# Fitting a minibinder to a YCII-related protein

The surface this binder covers has a hydrophobic middle, where the aromatic side chains of a helix meet nearby strands and loops. Around it runs a polar rim rich in glutamate, arginine and lysine. It belongs to a bacterial YCII-related domain-containing protein, and the binder is a helical miniprotein of 91 residues that engages it mainly through its third and fourth helices.

Target sequence: MKKFMAVYIGTEDAQRRSGWEDLSEETRNERIRAGFDAWMAWGEKHKSAVLQTGGPLGKTKRTGPDGVSDIKNAMAGYVIVQAESHEAAAKLFEGHPHFSIFPGDSVEVMEILPIPTTP

Starting binder: GKLKKEIIKILKEVIEIAEKAVKSKKKSEEYEEKVADKIDKLIELADKLVKEDPALAKKVGIYLFILVDFLQQGALITLADVAKVMIEDLQ

Computed backbone of the complex, before any changes:
């Protein structure tokens, strides 16, 4: 089993393309209920693959050559998973409610490369 | 229980802040900061729930994920909708 970082990507463009705020309040509420249920179901279906539940990410501070500043990036949250391969890890997120029901952009999945220990 | 009632109280405050932001012509960043402060309190209460009611804590955690996602997108109208649905689900 290999270890992967999966990052929930959110962008203003994905929000806008979804047409979410043009929906009636009733339709938005129905989608929120469906999205919550689908997120619960995803977690239950893949509970053995999830190594760390992760969480939503707050505001971003950048520490760089000019010191500390406030920036915005597209990373909304993360989860750590295990899988046999990179493709298998990515396939865990096919149809995920983050982008299939809620107006998220995507999930980006990267292996956490193992660093060998030295004797 | 007491923790659930406190969570619902804070969610009502989040809704009030978000609705004021919609009515205001002020920049949303100030209102987003106020909502973020309330969400920090919700996270603290959710942590306390883990031992007392782990099933409720899991449900609250998923809602918090959704709330923060909309907060980071600046979608305060939708954030208020999520908080309202969450209150209905918790009651």
């Amino acid at each position: 089993m290999k270890k992967f970082m999966a990052v929930y990507i959110g962008t203003e463009d994905a929000q806008r393309r979804s047409g979410w705020e043009d929906l009636s309040e009733e339709t938005r509420n129905e989608r929120i209920r469906a999205g919550f249920d689908a997120w619960m179901a995803w977690g239950e279906k893949h509970k053995s693959a999830v190594l760390q539940t992760g969480g939503p990410l707050g505001k971003t501070k950048r520490t760089g050559p000019d010191g500390v500043s406030d920036i915005k990036n597209a990373m909304a949250g993360y989860v750590i998973v295990q899988a046999e391969s990179h493709e298998a890890a990515a396939k865990l997120f096919e149809g995920h409610p983050h982008f299939s029901i809620f107006p998220g952009d995507s999930v980006e999945v990267m292996e956490i490369l193992p660093i060998p220990t030295t004797p | 229980g007491k923790l659930k009632k406190e969570i619902i109280k804070i969610l009502k405050e989040v809704i009030e802040i978000a609705e004021k932001a919609v009515k205001s012509k002020k920049k949303s960043e100030e209102y987003e900061e106020k909502v973020a402060d309330k969400i920090d309190k919700l996270i603290e209460l959710a942590d306390k729930l883990v031992k007392e009611d782990p099933a409720l804590a899991k449900k609250v955690g998923i809602y918090l994920f959704i709330l923060v996602d909309f907060l980071q997108q600046g979608a305060l109208i939708t954030l208020a909708d999520v908080a309202k649905v969450m209150i209905e689900d918790l009651q």

All structures and outcomes here come from computational prediction, and none has been measured in an assay. Each design makes a few swaps in the best binder so far, called the reference, and is compared with it. The starting binder is the first reference.

## The charged rim and the aromatic helix

What happens when the binder takes K59Y, A75K, D81H and E88Y?

Result: Computed binding goes down sharply. The binder's Asp81 and Glu88 form salt bridges with the target's Arg28 and Arg33. Their replacements still touch those arginines but lack the negative charge. That loss may outweigh the new bridges, including one from binder Lys75 to target Glu21.

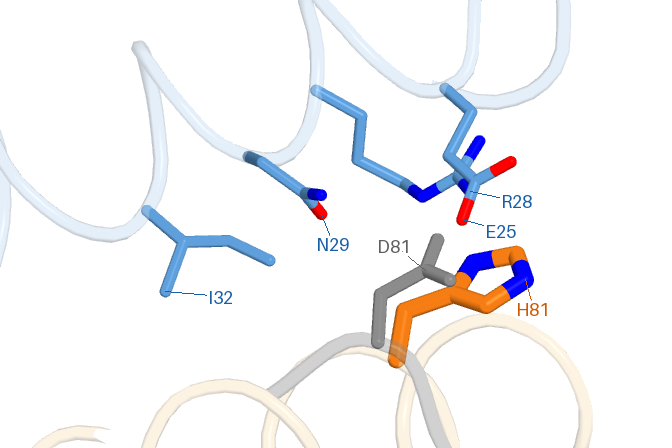
D81H is shown beside target Glu25, Arg28, Asn29 and Ile32, with the old side chain gray, the new one orange and target residues blue. Dashes in these pictures mark polar contacts in a single prediction; only those that persist from model to model count as bonds in the text.

How do two valines, K59V and Y63V, fare in the third helix?

Result: The pair is predicted to be very harmful. Both original side chains lie against target Phe36. Binder Val63 stays there, but Val59 touches target Met40 instead, and the binder's Ile62 also leaves Phe36. Short side chains may cover this ring poorly. The bridge from binder Lys58 to target Glu44 disappears too.

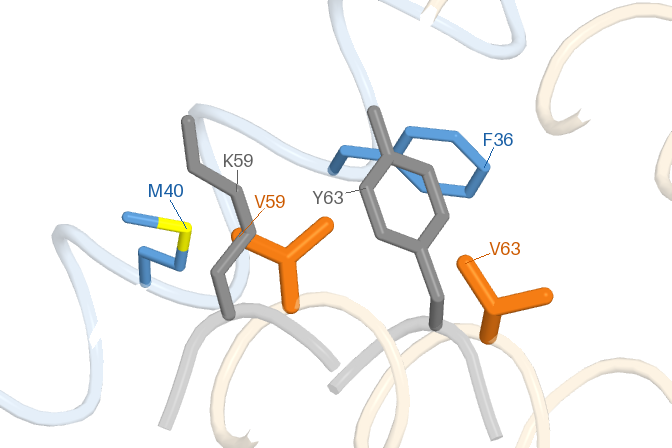
Y63V and K59V are shown with target Phe36 and Met40.

What do A75H, T78N, D81Y and E88Y do together?

Result: The modelled interface deteriorates badly. Binder Thr78 rests on target Trp20 and hydrogen-bonds to it, whereas asparagine hardly reaches it. The tyrosines also give up the salt bridges to target Arg28 and Arg33, so several losses could share the blame.

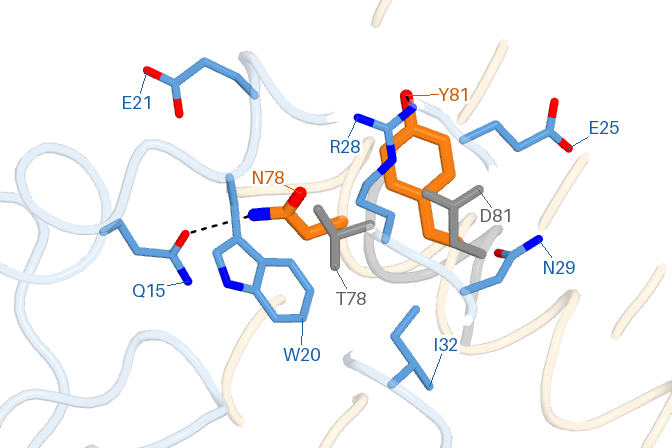
D81Y and T78N are shown with target residues including Trp20, Glu25 and Arg28.

What about pairing D81Y with I66T?

Result: Computed binding drops a long way. Binder Ile66 spans target Phe36 and Phe102, while the smaller, more polar threonine reaches only Phe102. Binder Tyr81 replaces the salt bridge to target Arg28 with a hydrogen bond and packing. Either swap could be responsible.

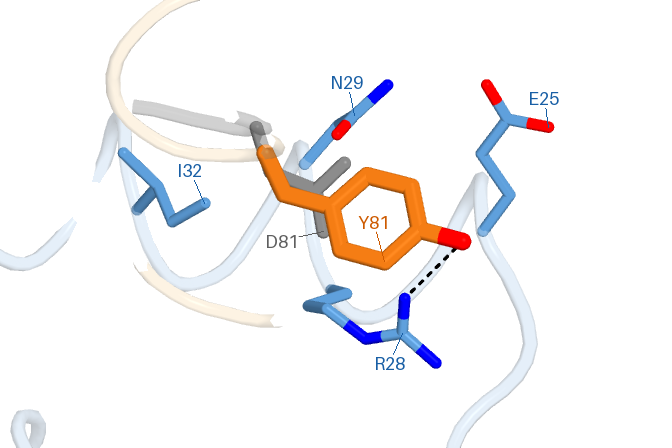
D81Y is shown near target Glu25, Arg28, Asn29 and Ile32.

How does the binder respond to K58A and V82R?

Result: This design is predicted to be severely harmful. The binder cannot be placed reliably, so its new contacts are unknown. In the reference, its Lys58 pairs with target Glu44 and its Val82 sits against target Ile32. A long, charged arginine plausibly suits that hydrophobic spot poorly, though the missing lysine may also matter.

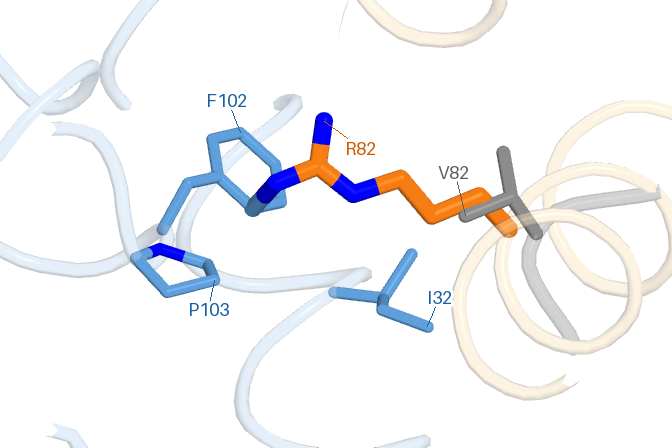
V82R is shown with target Ile32, Phe102 and Pro103.

## Along the third helix

What follows from K58N, Y63F, F65V and I66M?

Result: The set is predicted to be harmless, with no gain, and the reference stays. Binder Val65 occupies the phenylalanine's site among target Tyr8, Trp39 and Pro56, while binder Met66 meets target Trp39 and Phe102. The bridge to target Glu44 is lost, but a new one from binder Asp37 to target Lys59 may compensate.

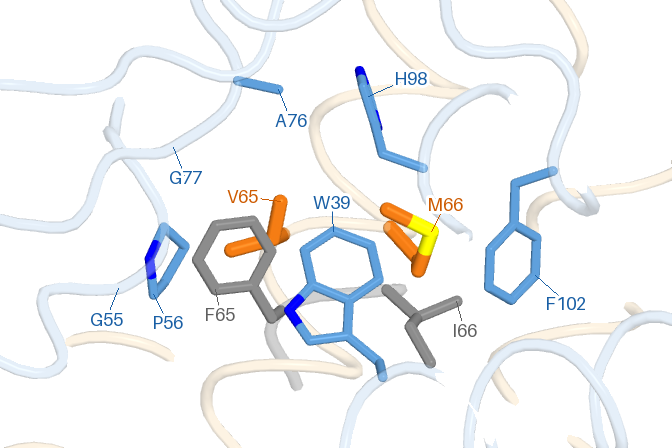
F65V and I66M are shown with target residues including Trp39, Pro56 and Phe102.

Where do I62S and D81E lead?

Result: Computed binding is about level, so neither swap is kept. Binder Ile62 contacts target Phe36, Trp39 and Met40, and serine gives up most of that packing. Binder Glu81 preserves the bridge to target Arg28. The contacts do not explain why the lost packing costs so little.

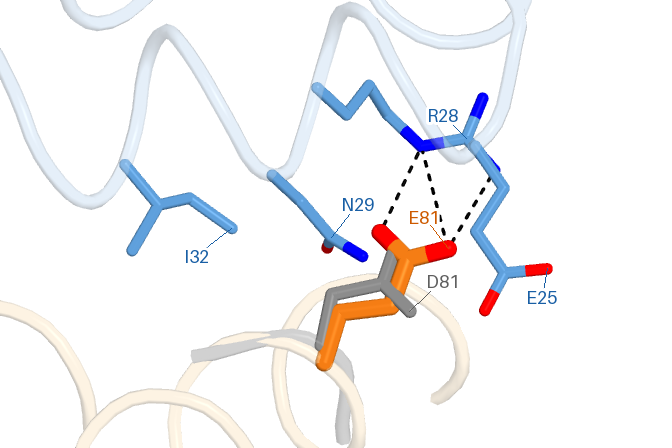
D81E is shown beside target Glu25, Arg28, Asn29 and Ile32.

What if two neighbouring lysines change, through K58R and K59H?

Result: The modelled interface deteriorates. Binder Arg58 still pairs with target Glu44, and binder His59 still leans on target Phe36. With both interactions intact, the contacts offer no clear cause.

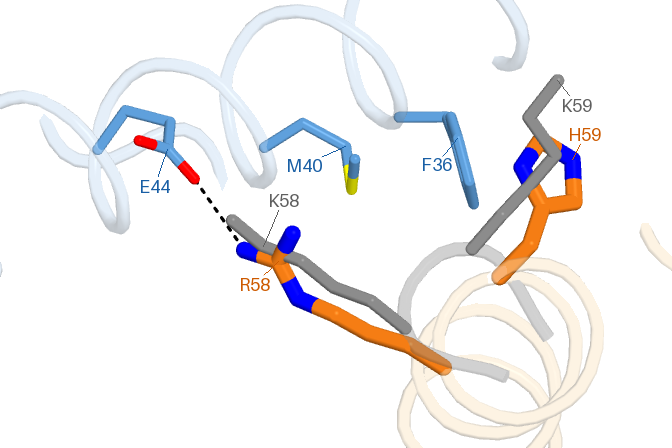
K58R and K59H are shown with target Phe36, Met40 and Glu44.

What is the effect of Q73K with V85I?

Result: Computed binding goes up, and this design becomes the reference. Binder Gln73 only skims the surface, whereas lysine settles against target Gln15. Binder Ile85, one carbon larger than valine, keeps target Asn29 and Ile32 and also reaches Arg33. Fuller packing at the rim is a likely reason, though neither swap is tested alone.

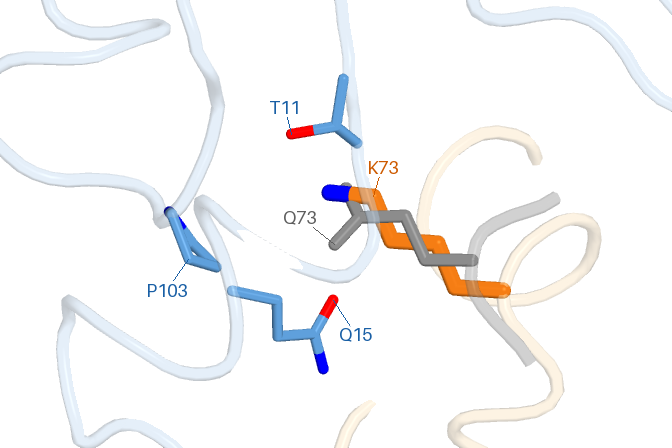
Q73K is shown with target Thr11, Gln15 and Pro103.

## The central pocket and its neighbours

How does the new reference take F65L and I66S?

Result: The swaps are predicted to be strongly harmful. Binder Leu65 stays in the pocket but loses target Gly55, and binder Ser66 keeps target Phe36 but loses Phe102. As with threonine earlier, a small polar residue at binder position 66 may be unable to span the two rings.

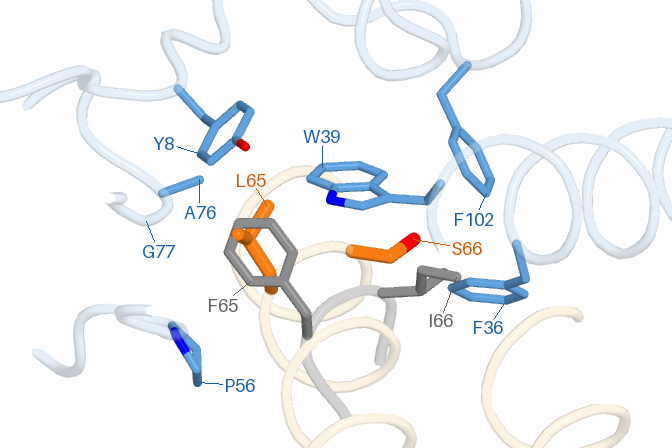
F65L and I66S are shown with target residues including Phe36, Trp39 and Phe102.

And if F65L comes with V68L instead?

Result: Computed binding goes down. Binder Leu68 touches target Pro56 as valine does, but binder Leu65 again misses target Gly55, and the binder's Ile66 shifts from target Phe36 to Trp39. Leucine's shape may fit the pocket poorly, although its effect is not isolated.

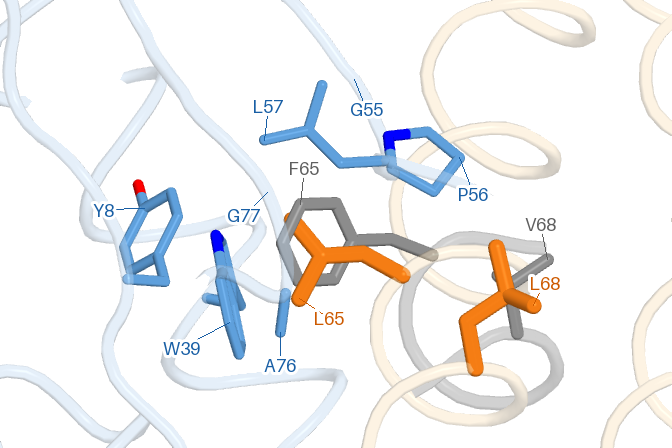
F65L and V68L are shown with target residues including Tyr8, Trp39, Gly55 and Pro56.

What comes of I62V, D69S, A75D and D81E?

Result: The modelled interface improves, and all four swaps pass into the reference. Binder Val62 retains the isoleucine's hydrophobic partners, and Ser69 replaces an aspartate that makes only marginal contact in the previous reference. Binder Asp75 gains a hydrogen bond to target Gln15, despite the like charge of target Glu21 nearby. The longer binder Glu81 keeps the bridge to target Arg28 and adds packing against Glu25. These rim contacts may account for the gain, but the credit belongs to the group.

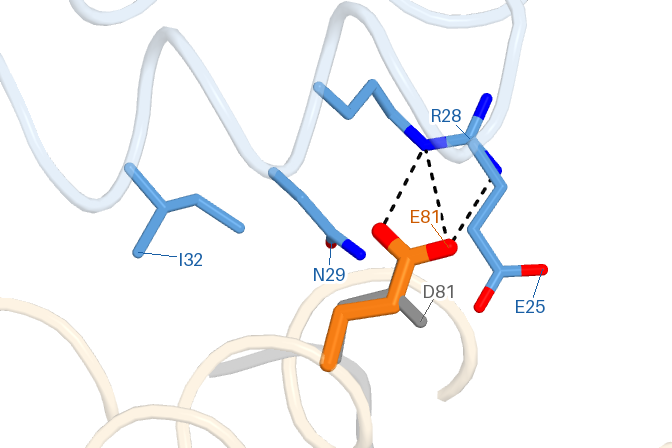
D81E is shown with target Glu25, Arg28, Asn29 and Ile32.

What do E33D and F65T change?

Result: They are predicted to be harmless, and the reference holds. Binder Thr65 keeps only target Trp39 and Pro56, and the shortened binder Asp33 loses its bridge to target Lys59. The binder's Asp37 takes over that bridge and its Ile43 reaches target Pro56, which may offset the losses.

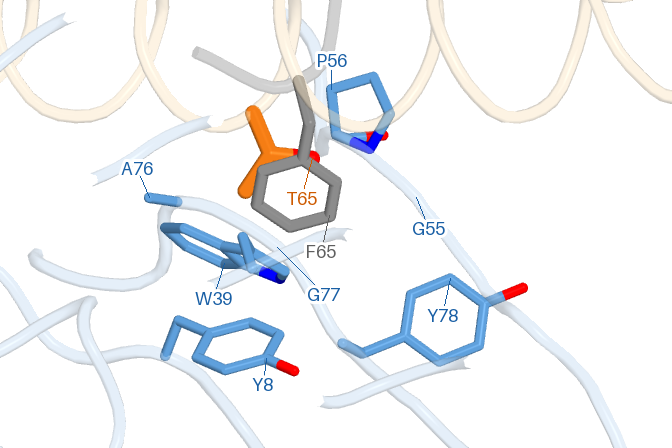
F65T is shown among target residues including Tyr8, Trp39 and Pro56.

How does a design with K59F, Y63F, F65V and I66Y compare?

Result: Computed binding falls. Binder Lys59 lies across target Phe36 and Met40, but phenylalanine finds no lasting partner. Binder Tyr66 gains a hydrogen bond to target His98, while binder Val65 loses target Tyr8 and Trp39. Valine keeps those contacts when next to methionine, so the bulky tyrosine may be altering its fit.

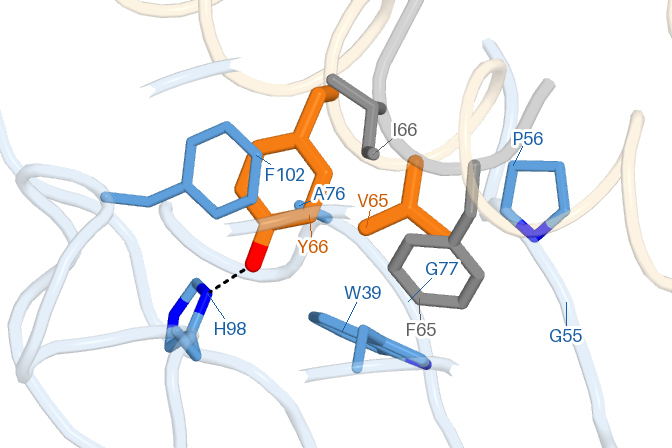
F65V and I66Y are shown with target residues including Trp39, Pro56, His98 and Phe102.

## Between the pocket and the binder's loop

What happens with Y63V, F65V, K73H and D75S?

Result: The combination is predicted to be harmful. The valines keep the target partners of the rings they replace. The binder's Lys73 and Asp75 both hydrogen-bond to target Gln15, whereas histidine turns to the backbone of target Thr11 and serine to target Glu21. Leaving Gln15 may contribute, as may the reduced hydrophobic bulk.

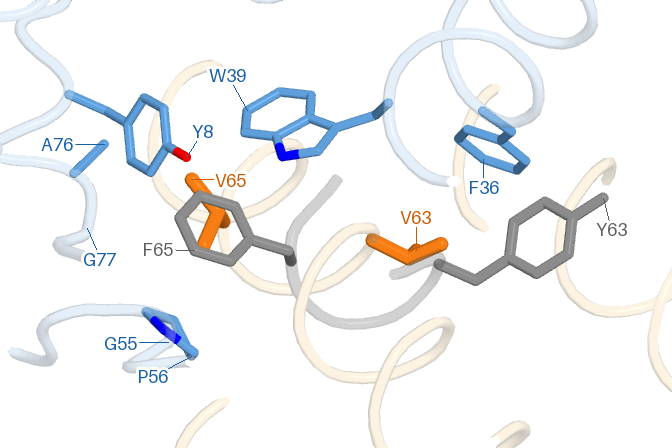
F65V and Y63V are shown with target residues including Tyr8, Phe36 and Trp39.

What if F65I joins three reversions, V62I, K73Q and E81D?

Result: The modelled interface is about as good as before, and the reference is retained. Both isoleucines preserve the hydrophobic contacts at their positions. Binder Gln73 hydrogen-bonds to target Gln15, and binder Asp81 bridges to target Arg28, so each replacement seems to do its predecessor's job.

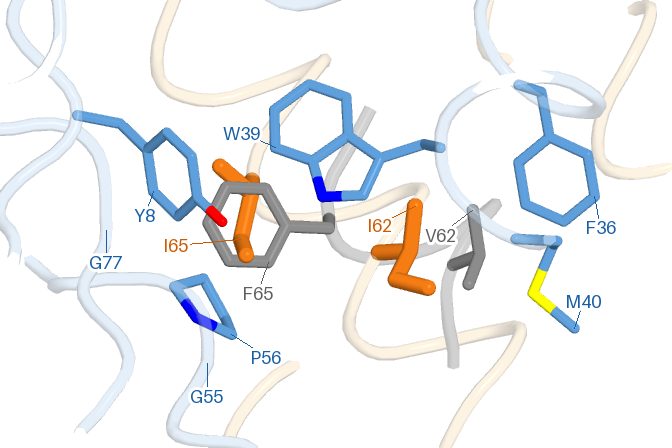
F65I and V62I are shown with target residues including Phe36, Trp39, Met40 and Pro56.

How does replacing two acids, through D75M and E81Y, turn out?

Result: Computed binding hardly moves, and the swaps are not carried forward. Binder Met75 lies against target Gln15, Trp20 and Glu21, and binder Tyr81 against target Glu25 and Arg28. Added packing and relief from like charges may balance the lost polar bonds. The Arg28 salt bridge appears dispensable in this setting.

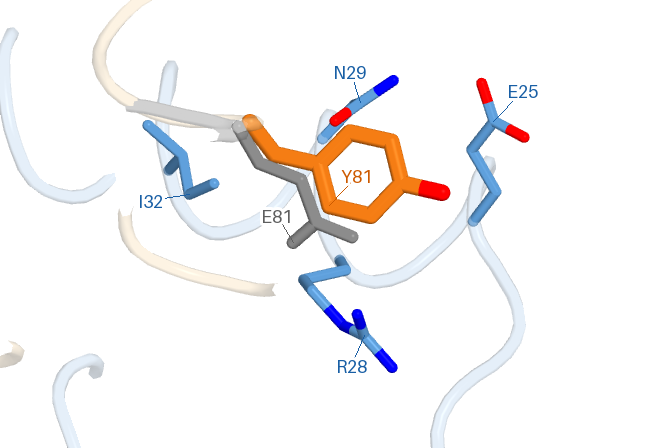
E81Y is shown beside target Glu25, Arg28, Asn29 and Ile32.

What do E33K, F65W, I66F and D75N bring?

Result: This set is predicted to be harmless, leaving the reference in place. Binder Trp65 contacts the same pocket residues as phenylalanine, and binder Phe66 still spans target Phe36 and Phe102. Binder Asn75 keeps the hydrogen bond to target Gln15. Binder Lys33 loses the bridge to target Lys59, with no evident net cost.

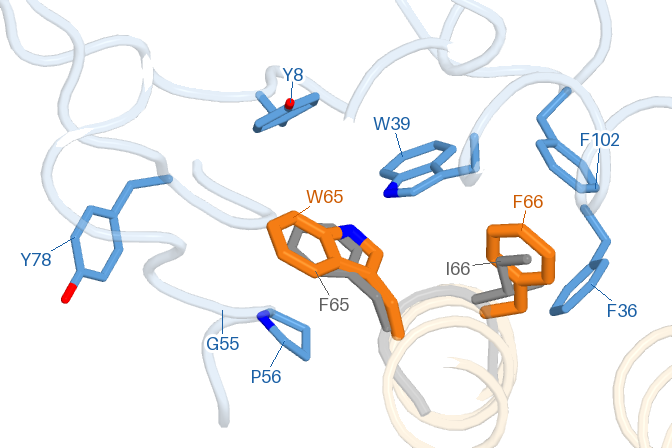
F65W and I66F are shown with target residues including Tyr8, Phe36, Trp39 and Phe102.

## The whole interface

The best design is the one made by I62V, D69S, A75D and D81E on top of Q73K and V85I. Its predicted binding is far better than that of the starting binder, and its interface is modelled with confidence.

Final binder: GKLKKEIIKILKEVIEIAEKAVKSKKKSEEYEEKVADKIDKLIELADKLVKEDPALAKKVGVYLFILVSFLQKGDLITLAEVAKIMIEDLQ

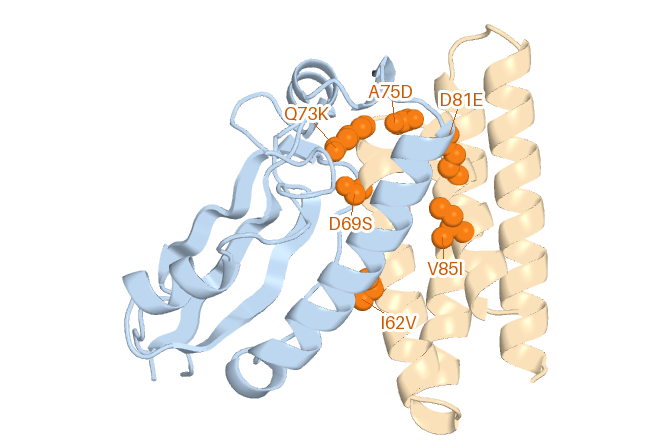
The final complex is shown with the target pale blue, the binder pale orange and the side chains that differ from the start as orange spheres.

What does this target want? Every design changes several residues, so preferences at single positions are inferences. In the centre, the predictions favor hydrophobic side chains at binder positions 62, 65 and 66, covering target Phe36, Trp39, Pro56 and Phe102. Position 66 accepts isoleucine, methionine or phenylalanine. Position 65 is fairly permissive: the best design keeps phenylalanine, but tryptophan, isoleucine, valine and even threonine appear in designs that hold level.

At the rim, the predictions favor binder Lys73 and Asp75 hydrogen-bonding to target Gln15, and binder Thr78 against target Trp20. They also favor the binder's aliphatic Val82 and Ile85 over target Ile32, with acids at binder positions 81 and 88 facing target Arg28 and Arg33, although the acid at 81 can be traded away in some company.

The binder swaps to avoid are those seen only when computed binding falls. They include serine, threonine or tyrosine at 66, leucine at 65, valine at 63, asparagine at 78, arginine at 82, tyrosine at 88 and every tested replacement of the binder's Lys59.